# Designing a minibinder against a DUF86 domain-containing protein

The target is a DUF86 domain-containing protein from Pseudomonadota.

Target sequence: MKRHARRVPERIQDVLEAIGNIAADTQGMTEGEFLADGKTQRAVIESLIVMGEAANRIMRMDPGLEQTAPALWQHFRDAYDMRIILTHEYFRVDAALVWATVQHDLPAFKSELLRS

Starting binder sequence: MELLSAEEFLALSPAEAEDVLVRGFEENGQNAYLMEVGERFREDVAEMLGISSDEELNEAIDTNPKLVEFRRTLRRGYKRYLEERDAAKAAAQ

The two are predicted to dock like this:
Amino acid sequence: MKRHARRVPERIQDVLEAIGNIAADTQGMTEGEFLADGKTQRAVIESLIVMGEAANRIMRMDPGLEQTAPALWQHFRDAYDMRIILTHEYFRVDAALVWATVQHDLPAFKSELLRS
Amino acid sequence: MELLSAEEFLALSPAEAEDVLVRGFEENGQNAYLMEVGERFREDVAEMLGISSDEELNEAIDTNPKLVEFRRTLRRGYKRYLEERDAAKAAAQ
Repeated sequence: MKRHARRVPERIQDVLEAIGNIAADTQGMTEGEFLADGKTQRAVIESLIVMGEAANRIMRMDPGLEQTAPALWQHFRDAYDMRIILTHEYFRVDAALVWATVQHDLPAFKSELLRS
Repeated sequence: MELLSAEEFLALSPAEAEDVLVRGFEENGQNAYLMEVGERFREDVAEMLGISSDEELNEAIDTNPKLVEFRRTLRRGYKRYLEERDAAKAAAQ
């Protein structure tokens, strides 16, 4: 019988990698450039989905984080909820909403991840 | 707690709806509220218009002027919430 489960630190690295990919993909862009760039939009959305899945797995593997690191837990919660929003198309995904999420949430999320 | 129906949101002016949405993000959690608004609004619109197909519903959401305006209002509310949150954090330092 072989172990296949990845540990919480590896999942955290997956989140950090996704944040880094988004930063690299959007480097030097304005909002207007992002809204006009469907290829970059798709790459960023894919990274947000990967991030949200990793966040969900972390929360399931270590539910005690809700108590010990509530600010970080809220970032994981929001990342998972964004994945649901992006995959279920409740309002037809809006690139401006994606851009606002990237600009306003990811720096704080990265900071909380590095503090843990 | 109480989430407005699509009918209730559509009866508000865009400015009033934006204020409700910003308060909703503040009180109920950013993306949890965004998800609930989206799910409720889509379900209510499908019922209001008698649409059972995702394809027809997506078309209505993309082309019906009131639904397009609500999507714009939701975008503005989300962005305003994030900006105000970040400004408040900066002021508290």

Nothing here has been tested at the bench: the structures and the effects on binding are all computed predictions.

## Binder helix 3 and the bridge to target E31

What happens when the starting binder, our first reference, takes the swaps L34P and R42L? The variant comes out far behind in the prediction. In the reference, binder L34 rests against target I85 and L97, and binder R42 against target Y90; the variant cannot be placed reliably on the target at all. Proline lacks the backbone hydrogen that holds a helix together, so a disturbed helix 3 is a plausible cause, though the paired swaps leave that unproven.

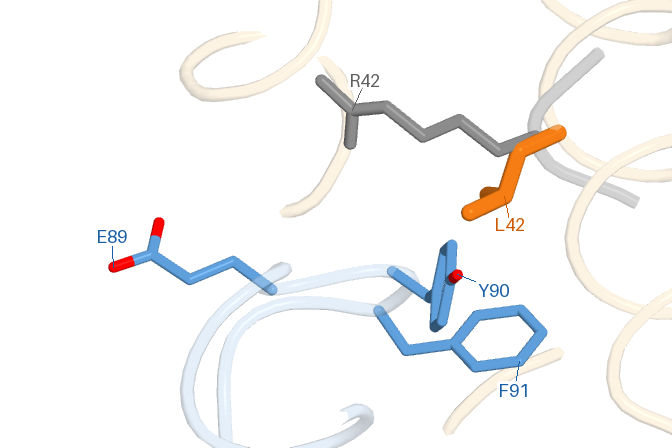
R42L near target E89, Y90 and F91, with the variant laid onto the earlier design's pose, the old side chain gray, the new one orange and target residues blue. Throughout, dashed lines are the polar contacts of just the one model drawn; some don't hold up in repeat predictions, and the text doesn't count them.

How does L34F fare on its own? It is predicted to bind more weakly. The phenylalanine meets target I85 and L97 just as the leucine does, but binder Y78 loses touch with target A100, and binder N58 with target R92. Binder R42 gains a hydrogen bond to the backbone of target Y90. Perhaps the larger ring nudges the binder out of its fit.

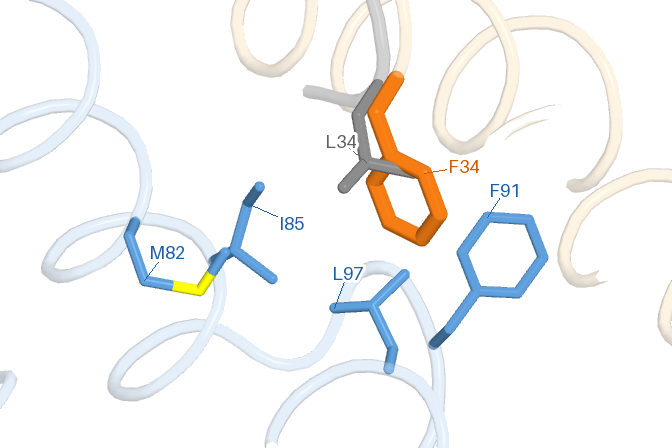
L34F among target M82, I85, F91 and L97.

And if R42L is paired with K79R? This variant comes out ahead in the prediction and becomes the reference. Each position keeps its partner: binder L42 lies against target Y90, and binder R79 holds the salt bridge to target E31. Binder L34 now reaches target F91, while binder R71 gives up its hydrogen bond to the backbone of that residue. These contacts offer no clear explanation, and neither swap can claim the gain alone.

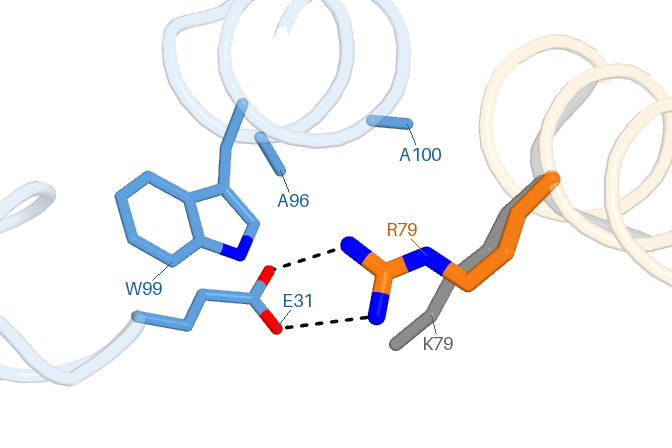
K79R beside target E31, A96, W99 and A100.

## Binder position 31 and target D78

What does N31A do to the new reference? It is predicted to impair binding severely. Binder N31 sits against target D78 and D81, hydrogen-bonding to D78 through its own backbone and also to the backbone of D78. Alanine keeps only the contact with D81. It could in principle still bond through its backbone, so the loss suggests that the asparagine side chain holds this stretch of helix in position.

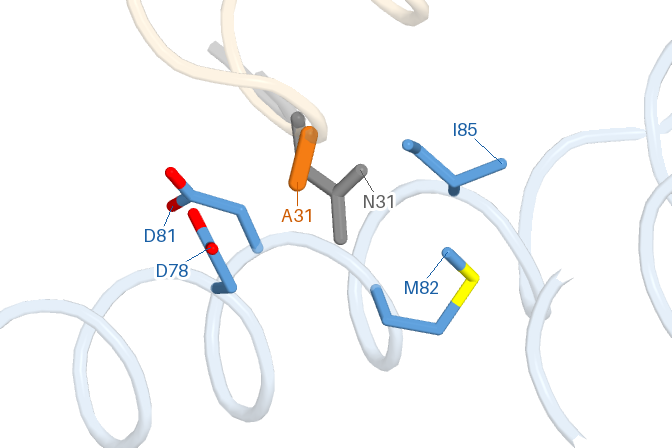
N31A facing target D78, D81, M82 and I85.

Where does a small polar side chain, N31S, leave us? Behind the reference in the prediction, though by less than alanine. Serine touches target D78 and D81 and hydrogen-bonds to D78, but the bonds involving backbone are gone, and binder L34 parts from target F91 and L97. A hydroxyl seems to do only part of the amide's work, and N31 stays.

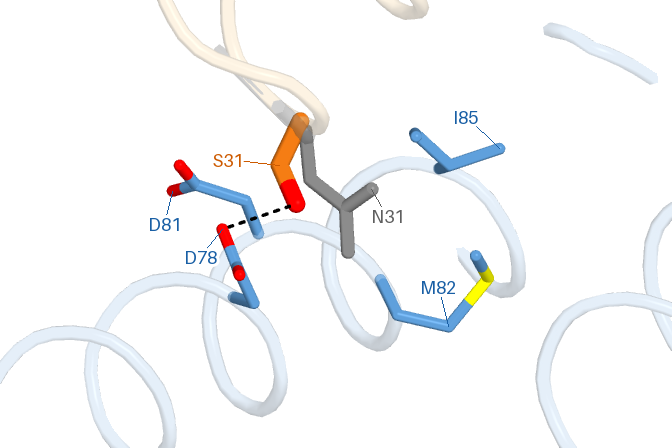
N31S facing target D78, D81, M82 and I85.

## The binder's helix 5 near target H104 and D105

What should we expect from L82F with K89R? The pair is predicted to bind more tightly, and both swaps enter the reference. Binder L82 covers target A100 and H104, and phenylalanine extends that cover to D105. Binder K89 only grazes target A108, whereas arginine lies against target H75 and hydrogen-bonds to it. Binder R85 and D86 lose their hydrogen bonds to target H104, but the added reach of either new side chain, or both, may outweigh that.

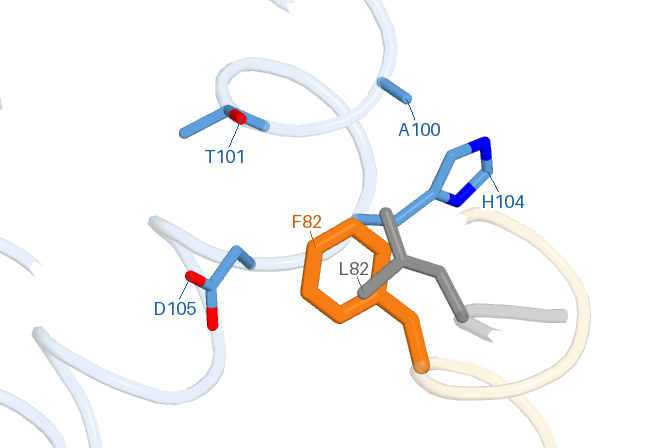
L82F against target A100, T101, H104 and D105.

Suppose we make D54L and R85A: which way does the result go? Predicted binding is much weaker. In the reference, binder D54 hardly meets target Y90, while binder R85 forms a salt bridge with target D105. The variant has no dependable modelled position, so we cannot inspect its contacts. Removing the bridge is the natural suspect, although a leucine at 54 could also affect the binder's own helix 4.

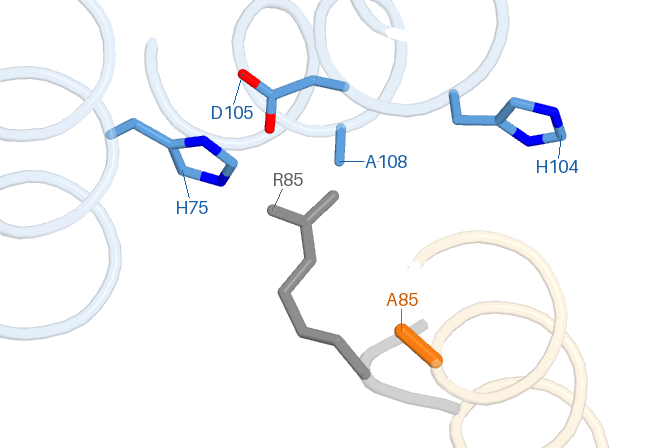
R85A near target H75, H104, D105 and A108.

What about exchanging arginines for greasy side chains, with R79M and R85L? This is predicted to be very harmful. Binder M79 leans on target H104 in place of the bridge to target E31, and binder L85, with no charge to offer target D105, finds no lasting partner. Binder R89 also leaves target H75. Both this variant and the previous one remove R85, which points toward its bridge without isolating it.

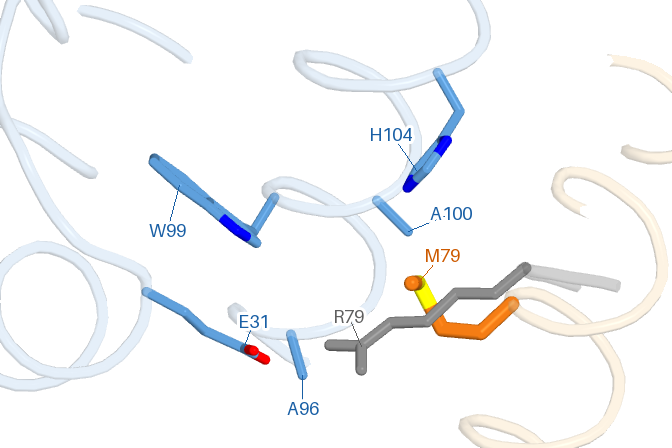
R79M with target E31, A96, W99, A100 and H104.

## The target surface from D78 to Y90

How do the larger side chains of N31F and A32K suit the start of helix 3? The variant falls far behind in the prediction. Binder F31 keeps the asparagine's contact with target D78, D81 and I85 and adds M82 and T101, but the hydrogen bonds with D78 vanish. Binder K32, like the alanine before it, merely brushes target D81. Read alongside N31A and N31S, this suggests that extra contact is no substitute for those bonds, though the lysine may share the blame.

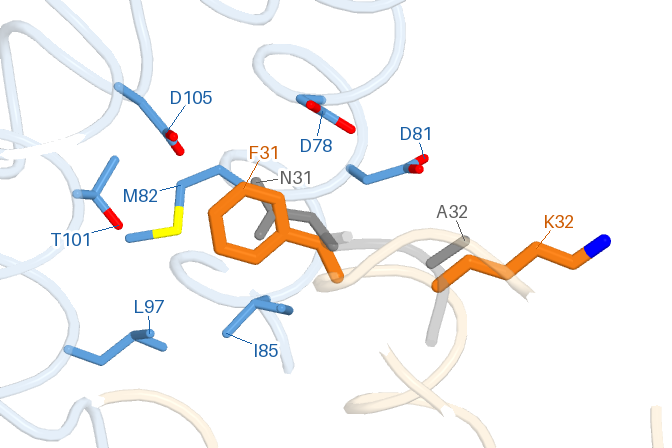
N31F and A32K amid target D78, D81, M82, I85 and T101.

What follows from L34T together with D86S? Binding is predicted to be greatly impaired, and no trustworthy arrangement of the complex emerges. Binder D86 only skims target H104 and A108 in the reference, whereas binder L34 nestles against target I85 and L97. Threonine is shorter, more polar and less at home in a helix than leucine, making it the likelier cause.

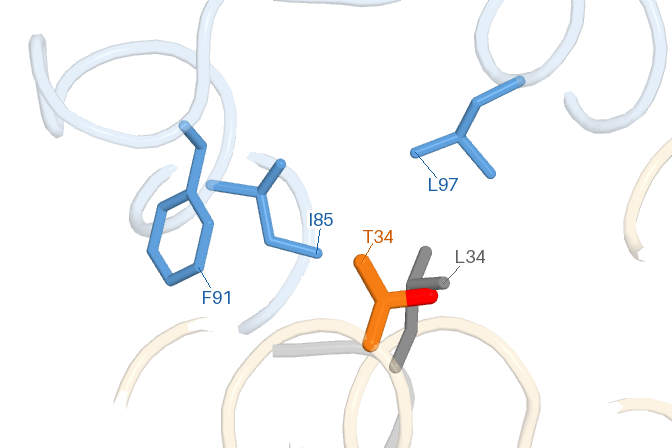
L34T next to target I85, F91 and L97.

What if L42R returns position 42 to its starting residue? The swap is predicted to improve binding and is carried forward. Leucine and arginine alike make only glancing contact with target Y90. Binder M35 gains target F91, yet binder E39 loses a hydrogen bond to target H88, and binder R71 trades a salt bridge with target D94 for a place near the like-charged target R92. The contacts do not explain this gain.

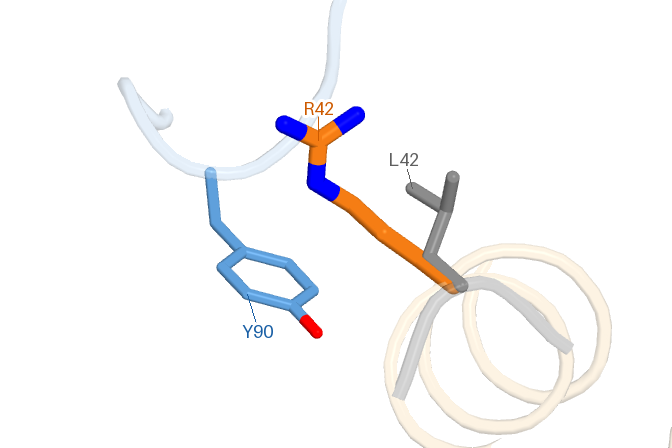
L42R beside target Y90.

## Binder helix 5 and the neighbouring contacts

How does an aromatic ring serve at position 75, as R75Y? The prediction puts it far behind the reference. Binder R75 bridges to target D94 while lying along A96 and L97. Tyrosine keeps that nonpolar contact, adds target A100 and hydrogen-bonds to target E31, but cannot form the bridge. Binder R89 also loses target H75 and E112. Although binder R71 takes up target D94, a positive charge seems to be preferred at 75 itself.

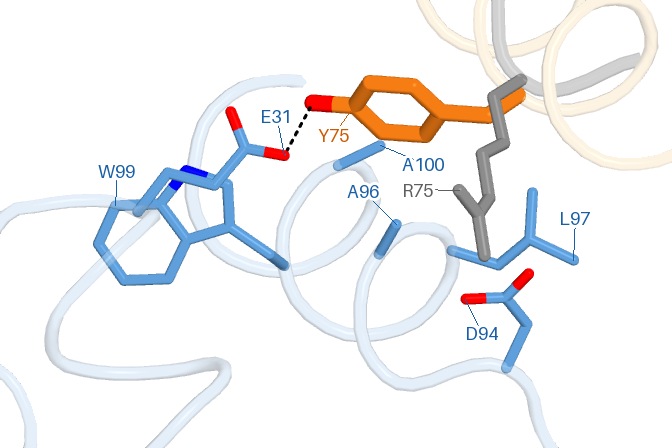
R75Y among target E31, D94, A96, L97 and A100.

What comes of combining E43V with F82Y? The variant is predicted to bind far more weakly. Valine gives up the glutamate's faint contact with target Y90. Binder Y82 gains a hydrogen bond to target D105 but loses the phenylalanine's contact with target T101. The binder also shifts on the target, and its Q30 separates from target D78 and D105. The new hydroxyl may compete with Q30 for D105, though an effect of the valine cannot be excluded.

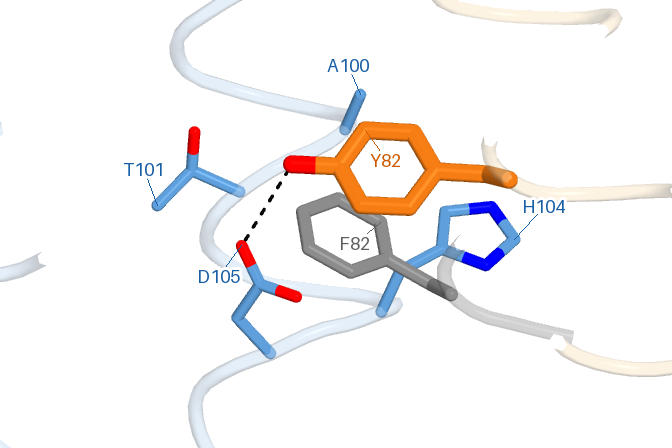
F82Y against target A100, T101, H104 and D105.

And F82V, accompanied by Q93Y at the binder's tail? Together they are predicted to be highly harmful, and the variant's place on the target becomes uncertain. In the reference, binder Q93 scarcely reaches target R115, while binder F82 spans target A100, T101, H104 and D105. Valine is probably too short to cover that patch, although the swaps are not tested apart.

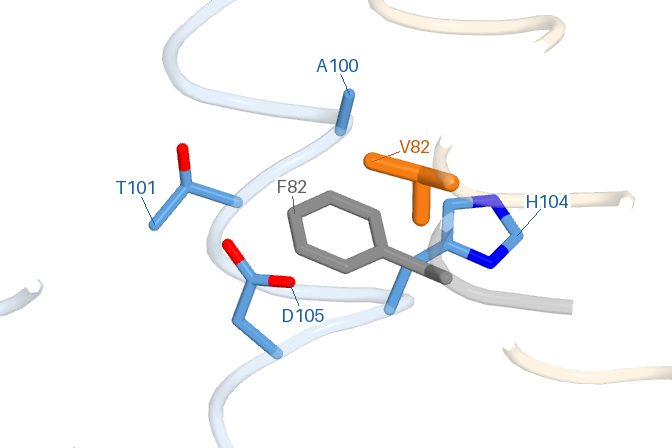
F82V with target A100, T101, H104 and D105.

Where would you place a variant carrying M35Y and N58Q? It comes out about level in the prediction, so the reference stands. Binder Y35 keeps the methionine's contact with target I84 and I85, and exchanges D81 and F91 for a hydrogen bond to target H88. Binder Q58 meets target R92 more lightly than the asparagine does, and binder D62 loses its bridge to R92, but binder R71 also moves clear of that like charge. Gains and losses may simply cancel.

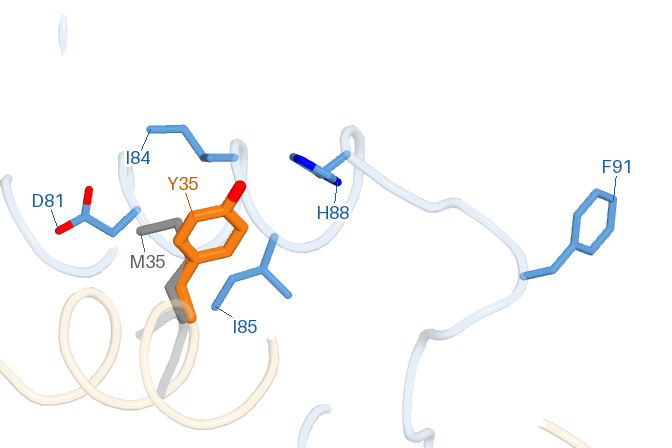
M35Y near target D81, I84, I85, H88 and F91.

What does a flexible chain in place of the ring, F82M, bring? It is predicted to impair binding. Methionine still reaches target A100, H104 and D105 but misses T101, and in helix 3 binder Q30 loses its backbone hydrogen bond to target D78. Since this swap stands alone, it gives the cleanest evidence for phenylalanine here, perhaps because a broad, rigid ring seats the helix better.

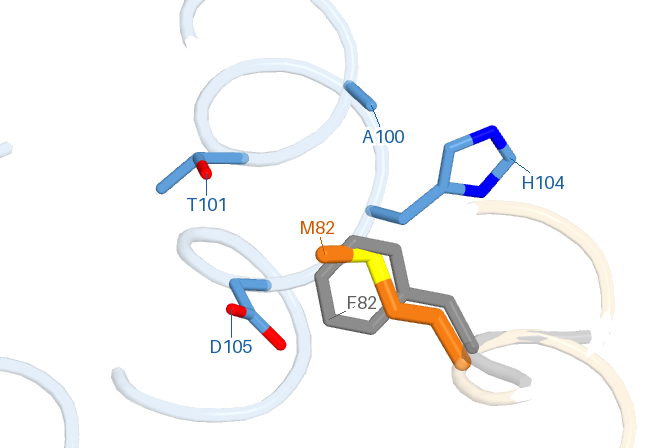
F82M against target A100, T101, H104 and D105.

How does the target receive the arginines of G29R and Y78R? The variant trails far behind in the prediction, with no reliable docked structure. Binder G29 is a loop residue just within reach of target Q74 and D78, while binder Y78 presses on target L97 and A100 and hydrogen-bonds to T101. A charge may suit that largely nonpolar spot poorly, or the loop may need glycine's flexibility.

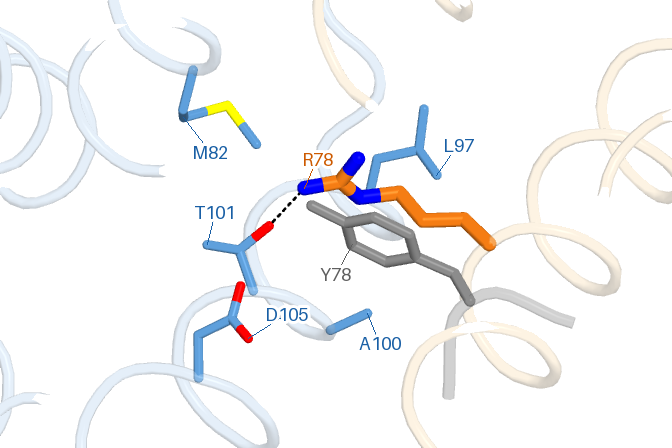
Y78R among target M82, L97, A100, T101 and D105.

What happens when R79K restores the starting lysine? The swap is predicted to be harmless but brings no gain, and the reference keeps R79. The lysine rests on target H104 instead of bridging to target E31, so that bridge appears dispensable in this setting. This strengthens the suspicion that R85L is the costly half of its earlier pairing with R79M.

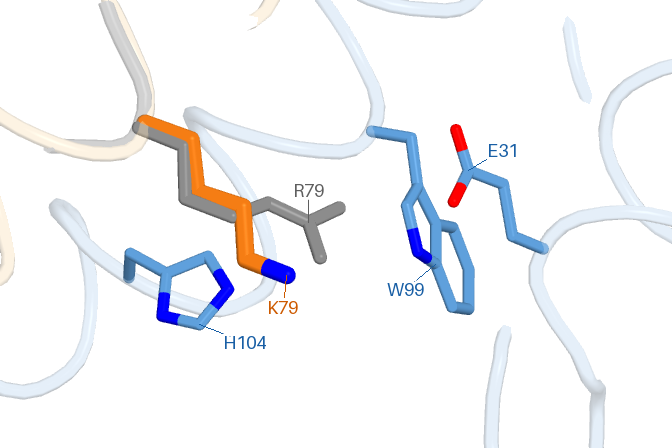
R79K near target E31, W99 and H104.

## The interface as a whole

The best design carries K79R, L82F and K89R, with R42 back in place, and is predicted to bind far more tightly than the start.

Its sequence: MELLSAEEFLALSPAEAEDVLVRGFEENGQNAYLMEVGERFREDVAEMLGISSDEELNEAIDTNPKLVEFRRTLRRGYRRYFEERDAARAAAQ

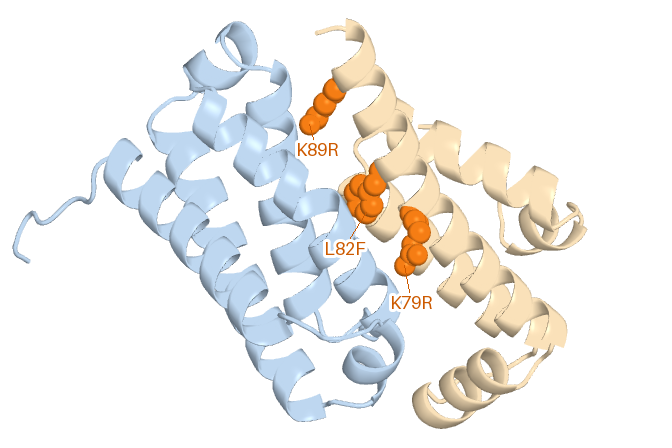
The whole final complex, with the target pale blue, the binder pale orange and the side chains that differ from the start as orange spheres.

What, then, does this target want from a binder? On helix 3, the predictions favor asparagine at 31 to hydrogen-bond with target D78, and leucine at 34 against target I85 and L97. On helix 5, they favor arginine at 75 to pair with target D94, and phenylalanine at 82 across target A100, T101, H104 and D105. Support for binder Y78 at target T101, binder R85 at target D105 and binder R89 at target H75 is less direct, since it comes from paired swaps.

Binder position 79 accepts lysine or arginine, and 35 tolerates tyrosine, at least alongside N58Q. At 42, arginine beats leucine when that swap is made alone, for no visible reason. The predictions argue against replacing N31 or R75, putting a ring at 34 or exchanging F82 for methionine. More tentatively, they warn against proline or threonine at 34, arginine at 78, valine or tyrosine at 82, and removing the charge at 85.